Design review of a minibinder against Mini-ribonuclease 3

The binder covered a surface of Mini-ribonuclease 3, from Clostridia, where helices bearing leucine, tyrosine and acidic side chains lie beside a lysine-rich loop. All structures and outcomes here were computed, so experiments might show different effects on binding.

Target sequence: MAAGLNDYLNDRFGIEGKDIRTYSPLTLAYIGDAIFDVIIRSILVNKGNTAVNNLHKRASQVVKAQTQAAFVKVLMDDLTEEEADYYRRGRNSKPHTKAKNATTMDYLEATGFEAVIGFLYLTDNMDRACELVAKGIERLELDILK

Starting binder, 70 residues: NEEEYEKILEKYMDLALDGLDKAEKGDEEGEKEYEYYVDKLASLVEEFAPGMSEESVEKYGIHAYLLSRR

Structure prediction before any mutation:
């Protein structure tokens, strides 16, 4: 089924979508955070295991800012011009922060990554969002698809 | 005024990130600092909201949320 969750929800609840350009970068990152989390948790839940694994711990290691920043690093050349623009808008959403350390940079990079995911979700492009996530998982050699 | 509120919120964001940086280096006090400043940031956004534009309230509210997710 190509129709995504966003389209279904708008129809189900009688919501008229907005022009994607009217969303702030932070609003895009806000929803992107949730969507990326759903993607990762869905993979982990469905791949499940019989061993005593901490599902929360595994999900947290993938969705944390440091890992999301690493996603951006390995995906940068794969982003379309439009996707790269949304990444930059999300990354630059905190204009008064001086980058003091790697952790601060990771936060900004993660916000940029989530803005891309939010953009793709709200424009009903989940095939593309999952393509990017899959490439990132492969290139970072994350052990969640085994 | 709104400018002073935003300056305080930005400071608390920076303090939360400083605590997170320490925590990622294994400093248990850093973890406590991170949690404290993330919570205070969220509370301050609510406290300052009557004196800020809706755009600013949304901006700092989302940052408080995203920081709590790190």
């Amino acid at each position: 089924m190509a129709a995504g969750l966003n389209d279904y929800l708008n129809d189900r609840f009688g919501i008229e979508g907005k022009d994607i350009r009217t969303y702030s970068p932070l609003t895009l990152a806000y929803i992107g955070d949730a969507i990326f989390d759903v993607i990762i948790r869905s993979i982990l839940v469905n791949k499940g295991n019989t061993a005593v694994n901490n599902l929360h711990k595994r999900a947290s290691q993938v969705v944390k800012a440091q890992t999301q920043a690493a996603f951006v690093k390995v995906l940068m050349d794969d982003l379309t011009e439009e996707e790269a623009d949304y990444y930059r808008r999300g990354r630059n959403s905190k204009p008064h922060t001086k980058a003091k350390n790697a952790t601060t940079m990771d936060y900004l990079e993660a916000t940029g990554f989530e803005a891309v995911i939010g953009f793709l979700y709200l424009t009903d492009n989940m095939d593309r969002a999952c393509e990017l996530v899959a490439k990132g998982i492969e290139r970072l050699e994350l052990d969640i698809l085994k | 005024n709104e400018e002073e509120y935003e300056k305080i919120l930005e400071k608390y964001m920076d303090l939360a990130l400083d605590g997170l940086d320490k925590a990622e280096k294994g400093d248990e006090e850093g973890e406590k600092e991170y949690e404290y400043y993330v919570d205070k940031l969220a509370s301050l956004v609510e406290e300052f909201a009557p004196g800020m534009s809706e755009e600013s309230v949304e901006k700092y509210g989302i940052h408080a949320y995203l920081l709590s997710r790190r």

The binder's first helix ran along the target's loop, from K94 to N101, and on to T103 and Y107. Its third helix covered the target's L26, Y30, D33 and Y107. Each variant was made from, and compared with, the best design so far, called the current lead.

1. K to L at position 59 gave a large predicted loss. The lysine, in the third helix, had rested against the target's L26. The variant could not be placed reliably, so no new contacts explained the loss.

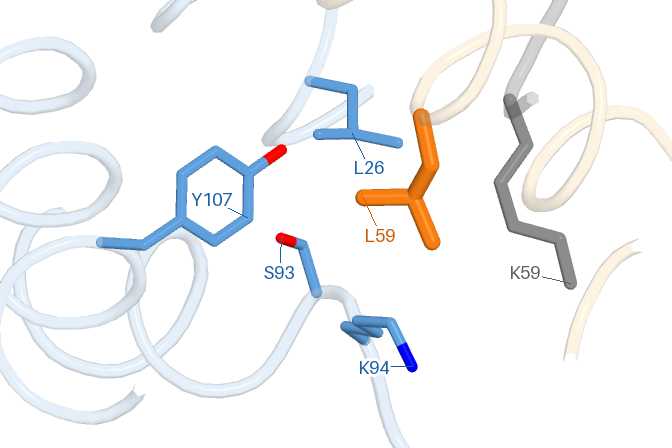
K to L at position 59, laid onto the earlier pose, with the old side chain gray, the new one orange and the target's L26, S93, K94 and Y107 blue. Here and below, any dashes link polar atoms that lie close in one sampled model; the description keeps to bonds found in a majority of the models.

2. D to N at position 14, V to T at position 45 and P to E at position 50 left the ranking about level, and the starting design remained the current lead. In the first helix, position 14 exchanged a salt bridge with the target's K94 for a hydrogen bond, suggesting that its charge was dispensable. Positions 45 and 50 had no lasting contact with the target before or after.

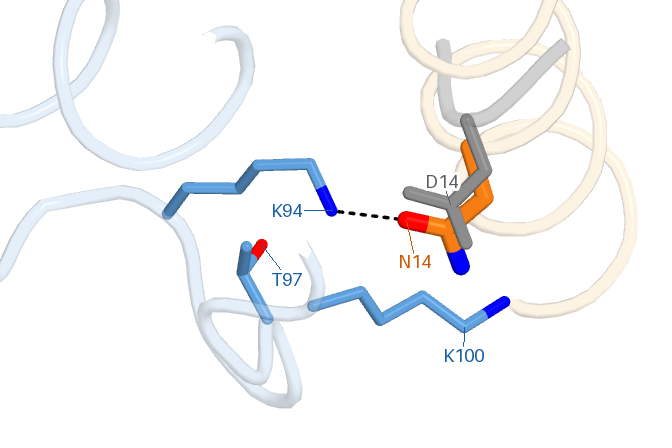
D to N at position 14, with the target's K94, T97 and K100.

3. M to F at position 13, D to N at position 14 and E to N at position 24 produced a predicted gain, and this variant became the current lead. Where methionine had touched the target's K94, phenylalanine lay against its P95, T97 and Y107. The binder's N14 hydrogen-bonded to the backbone of the target's H96 and K98, while position 24 kept its bond to the target's T103. The ring and amide may have fitted the loop better than the lost salt bridges to the target's K94, but no edit could be credited alone.

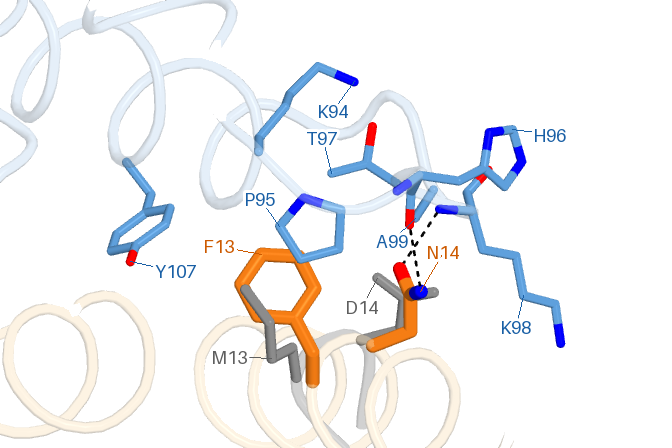
M to F at position 13 and D to N at position 14, with the target's K94 through A99 and Y107.

4. N to L at position 24 ranked worse. Leucine still touched the target's T103 but could not hydrogen-bond to it, and the first helix lost contacts with the target's N101 and T104. A polar partner probably suited that threonine better.

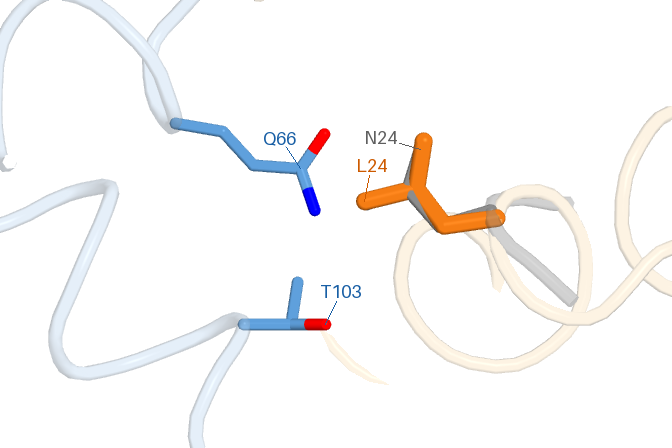
N to L at position 24, with the target's Q66 and T103.

5. F to L at position 13, D to S at position 21 and K to M at position 59 were together predicted to be very damaging. Leucine touched the target's K94 in place of the ring's partners, and the binder's N14 lost its bonds to the loop backbone. Serine gave up the hydrogen bond to the target's T103, while methionine kept lysine's contacts with the target's L26 and P95. The lost contacts pointed toward the first helix, though the edits were not separated.

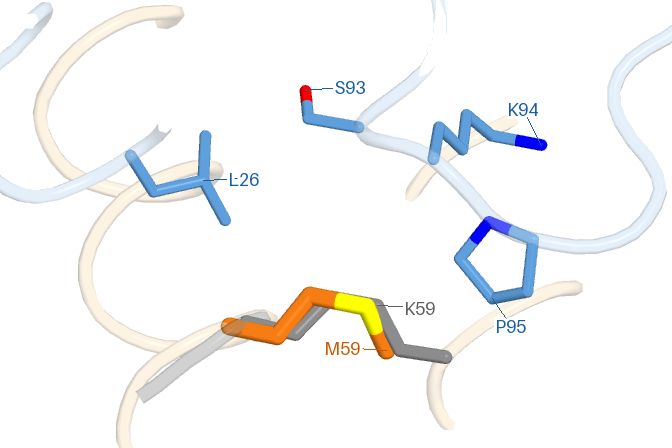
K to M at position 59, with the target's L26, S93, K94 and P95.

6. F to R at position 13, L to F at position 20 and I to M at position 62 ranked far worse. No dependable binding arrangement emerged. Previously, position 20 had touched the target's T103, and position 62 its L26 and Y30. A charge replacing the ring beside a lysine-rich loop was one plausible cause, but either other edit could have contributed.

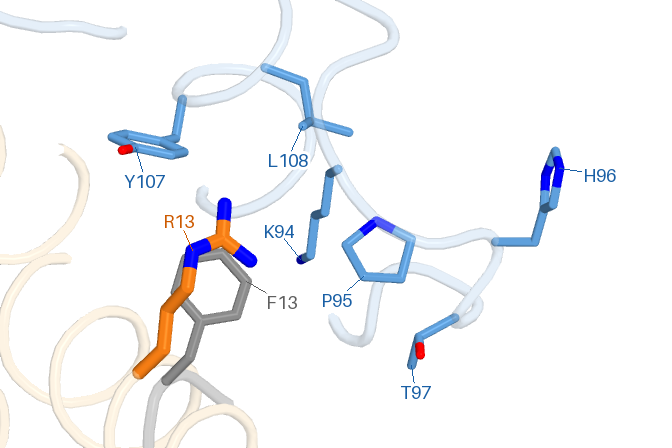
F to R at position 13, with the target's K94 through T97, Y107 and L108.

7. E to P at position 10 was expected to hurt. Glutamate had hydrogen-bonded to the backbone of the target's H96, whereas proline only leaned on its P95. The binder's F13 also lost the target's T97, and the binder's N14 lost the target's K98. Proline lacks a backbone amide hydrogen and may have distorted the first helix.

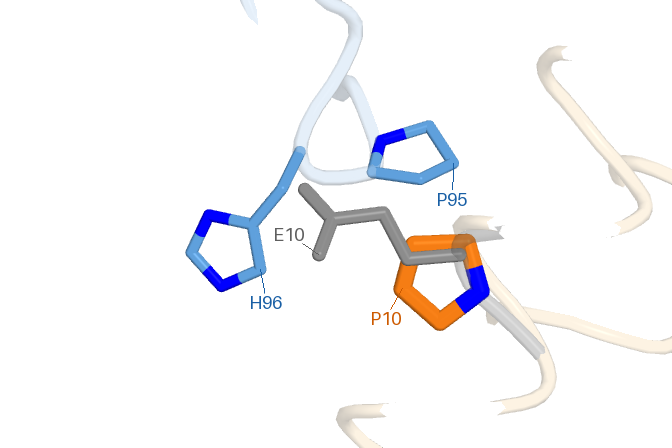
E to P at position 10, with the target's P95 and H96.

8. D to T at position 18 brought a large predicted loss. The variant had no reliable placement, although aspartate had only grazed the target's A99 in the current lead. The contacts did not explain this result.

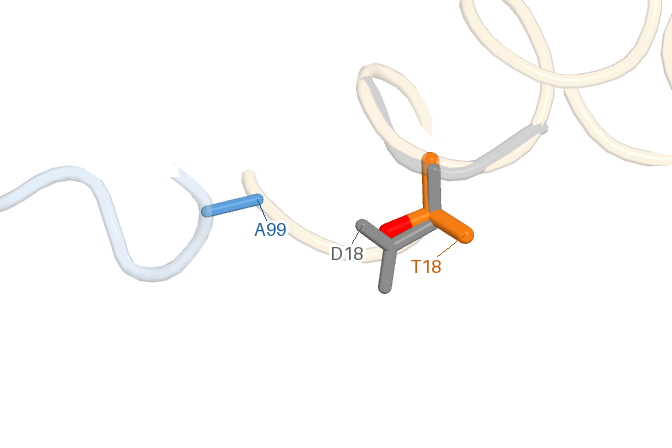
D to T at position 18, laid onto the earlier pose, with the target's A99.

9. F to K at position 13, N to D at position 14 and D to E at position 18 were expected to hurt badly. The binder settled in a different orientation, with the lysine just brushing the target's M105 and neither acid holding a contact. Removing both the ring and the amide may have released the loop, though each edit's share was unknown.

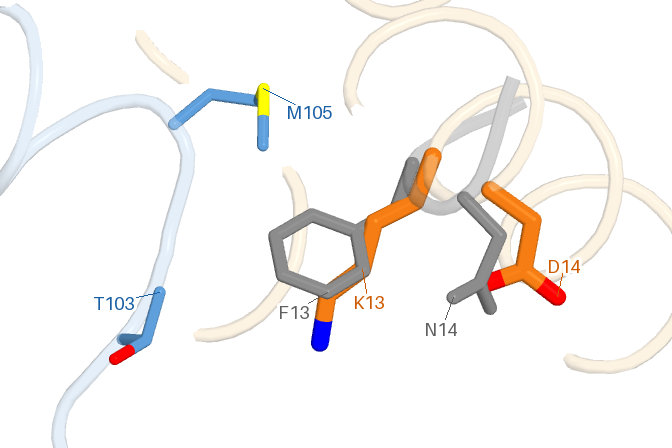
F to K at position 13 and N to D at position 14, with the old binder laid onto the new pose beside the target's T103 and M105.

10. Y to R at position 65 was predicted to be tolerated, ranking about the same, and was not kept. Arginine preserved the third helix's contact with the target's Y30 but not the hydrogen bond to its D33. That bond therefore seemed dispensable.

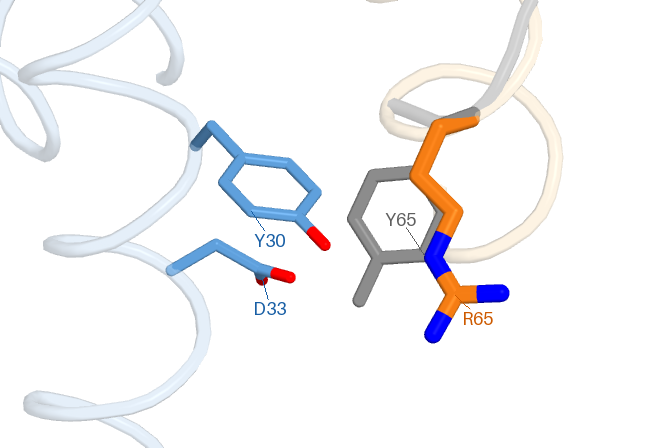
Y to R at position 65, with the target's Y30 and D33.

11. D to S at position 21, K to I at position 59 and L to F at position 66 ranked far below the current lead. Serine again lost the hydrogen bond to the target's T103, while isoleucine retained lysine's partners. Phenylalanine reached the target's A29, Y30 and T111 but left its D33, and the first helix shed contacts with the loop. The bulkier ring might have shifted the binder, but its effect was not isolated.

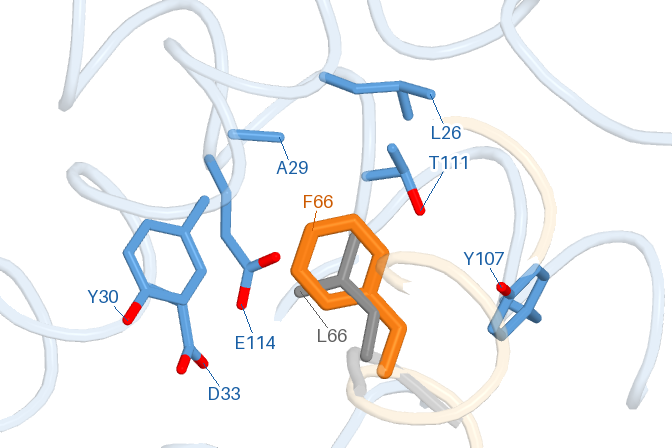
L to F at position 66, with target residues including A29, Y30, D33, Y107 and T111.

12. K to R at position 59 led to a predicted loss. Arginine stayed on the target's L26 but left its P95, and the binder's H63 lost its backbone hydrogen bond with the target's Y107. With charge unchanged, the broad guanidinium group was the likely misfit.

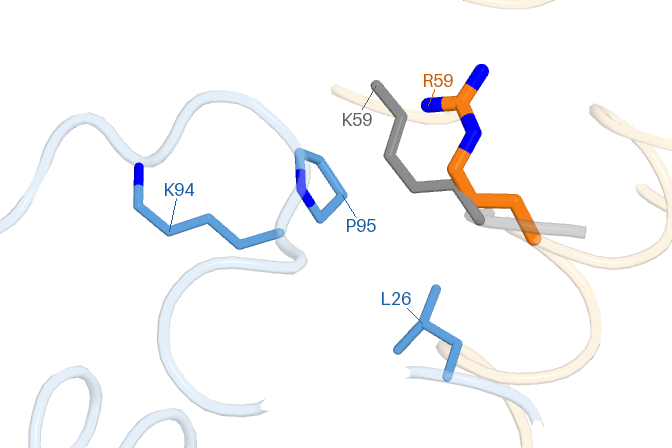
K to R at position 59, with the target's L26, K94 and P95.

13. D to S at position 27 was predicted to be advantageous and joined the current lead. Neither residue in this binder loop made lasting contact with the target, so the interface offered no explanation. An effect on the binder's own shape or charge was possible.

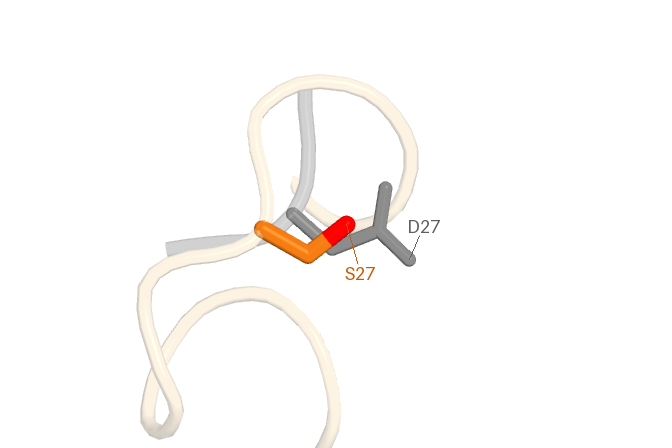
D to S at position 27, with no target residue near enough to be drawn.

14. K to E at position 59 ranked far worse. Glutamate kept the target's L26 but lost its P95, and the binder's N14 no longer bonded to the loop backbone. Despite the target's nearby lysines, a carboxylate apparently suited this spot between leucine and proline poorly.

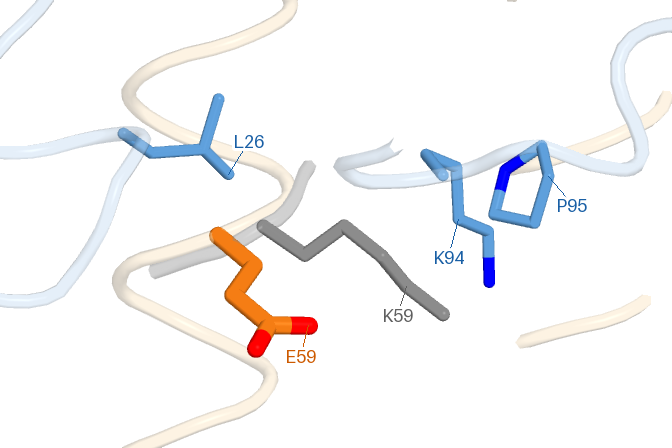
K to E at position 59, with the target's L26, K94 and P95.

15. L to I at position 66 was predicted to be highly damaging. Isoleucine remained against the target's Y107 but touched its A29 instead of its D33. The two side chains are equal in size, so branching next to the backbone probably spoiled the fit or strained the third helix.

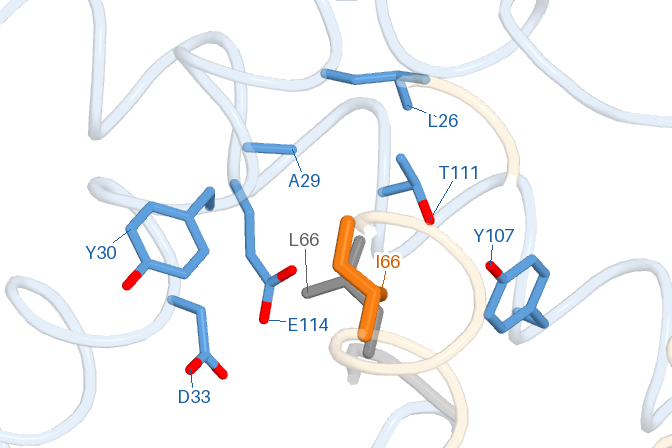
L to I at position 66, with target residues including A29, D33 and Y107.

16. L to E at position 67 caused a steep predicted loss. Leucine had lain against the target's Y107, and the variant could not be positioned with confidence. Burying a charge against that ring was probably costly.

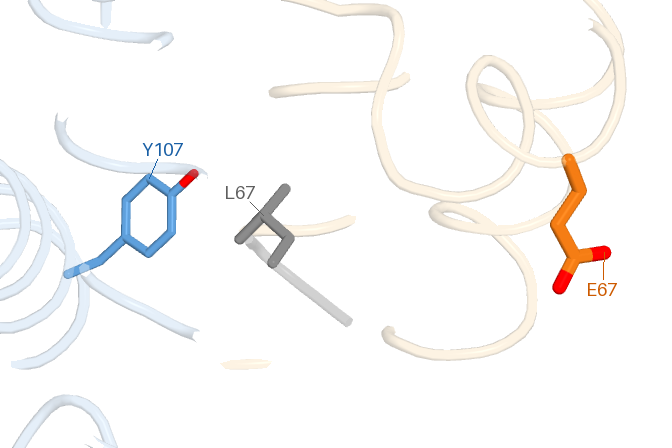
L to E at position 67, laid onto the earlier pose, with the target's Y107.

17. H to I at position 63 ranked worse. Histidine had fitted among the target's L26, K94, P95 and Y107, hydrogen-bonding to that tyrosine and to the backbone of the target's S93. Isoleucine kept only the contacts with the target's L26 and P95, suggesting that nonpolar bulk could not replace a hydrogen-bonding ring.

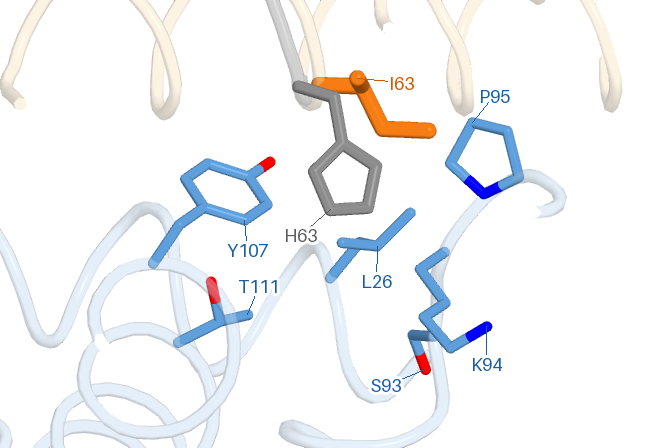
H to I at position 63, with the target's L26, S93, K94, P95, Y107 and T111.

18. K to M at position 59 was expected to help and entered the current lead. Methionine held on to the target's L26 and P95 and added its K94. A slender, flexible, neutral chain probably fitted where the branched or charged alternatives did less well, without repelling the target's lysine. The loss in variant 5 thus likely arose from the accompanying edits.

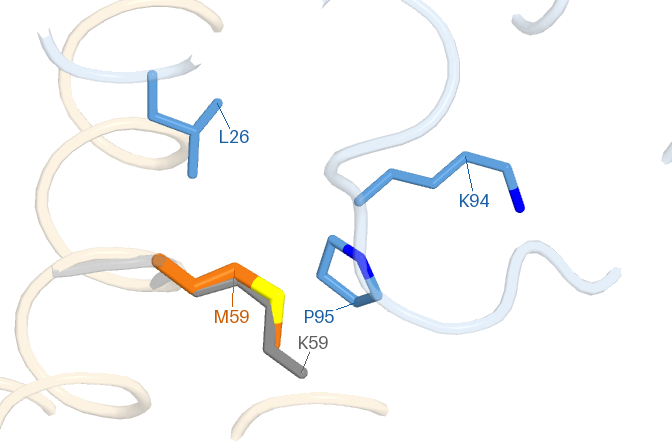
K to M at position 59, with the target's L26, K94 and P95.

Variant 18 was the best design overall. It ranked far better than the start, and its interface was predicted with confidence. It carried M to F at position 13, D to N at position 14, E to N at position 24, D to S at position 27 and K to M at position 59.

Final binder: NEEEYEKILEKYFNLALDGLDKANKGSEEGEKEYEYYVDKLASLVEEFAPGMSEESVEMYGIHAYLLSRR

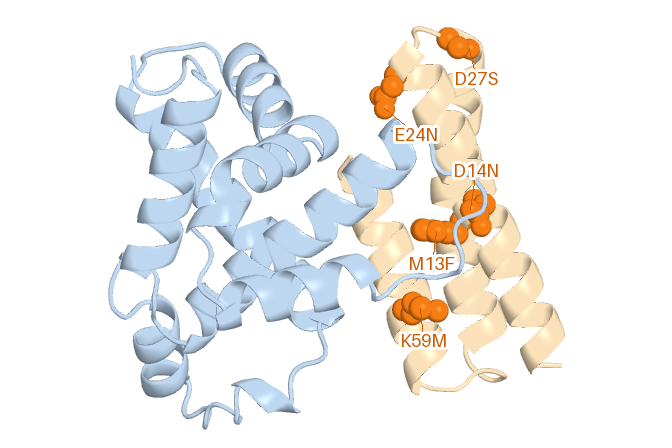
The final complex, with the target pale blue, the binder pale orange and the side chains that differ from the start as orange spheres.

In the binder's first helix, the predictions favored an aromatic ring at position 13 against the target's P95, T97 and Y107, together with an amide at position 14 to bond to the loop backbone. They also favored hydrogen-bonding partners for the target's T103 at position 24 and, less certainly, position 21. Aspartate at position 18 and serine at position 27 were preferred for reasons the contacts did not reveal.

In the third helix, they favored methionine at position 59, histidine at 63, and leucines at 66 and 67 against the target's Y107, while position 65 accepted tyrosine or arginine. The binder's R69 and R70 formed salt bridges with the target's acidic residues but were never varied. The edits to avoid, by these predictions, were proline at position 10, threonine at 18, leucine at 24, leucine, arginine or glutamate at 59, isoleucine at 63 or 66, and glutamate at 67.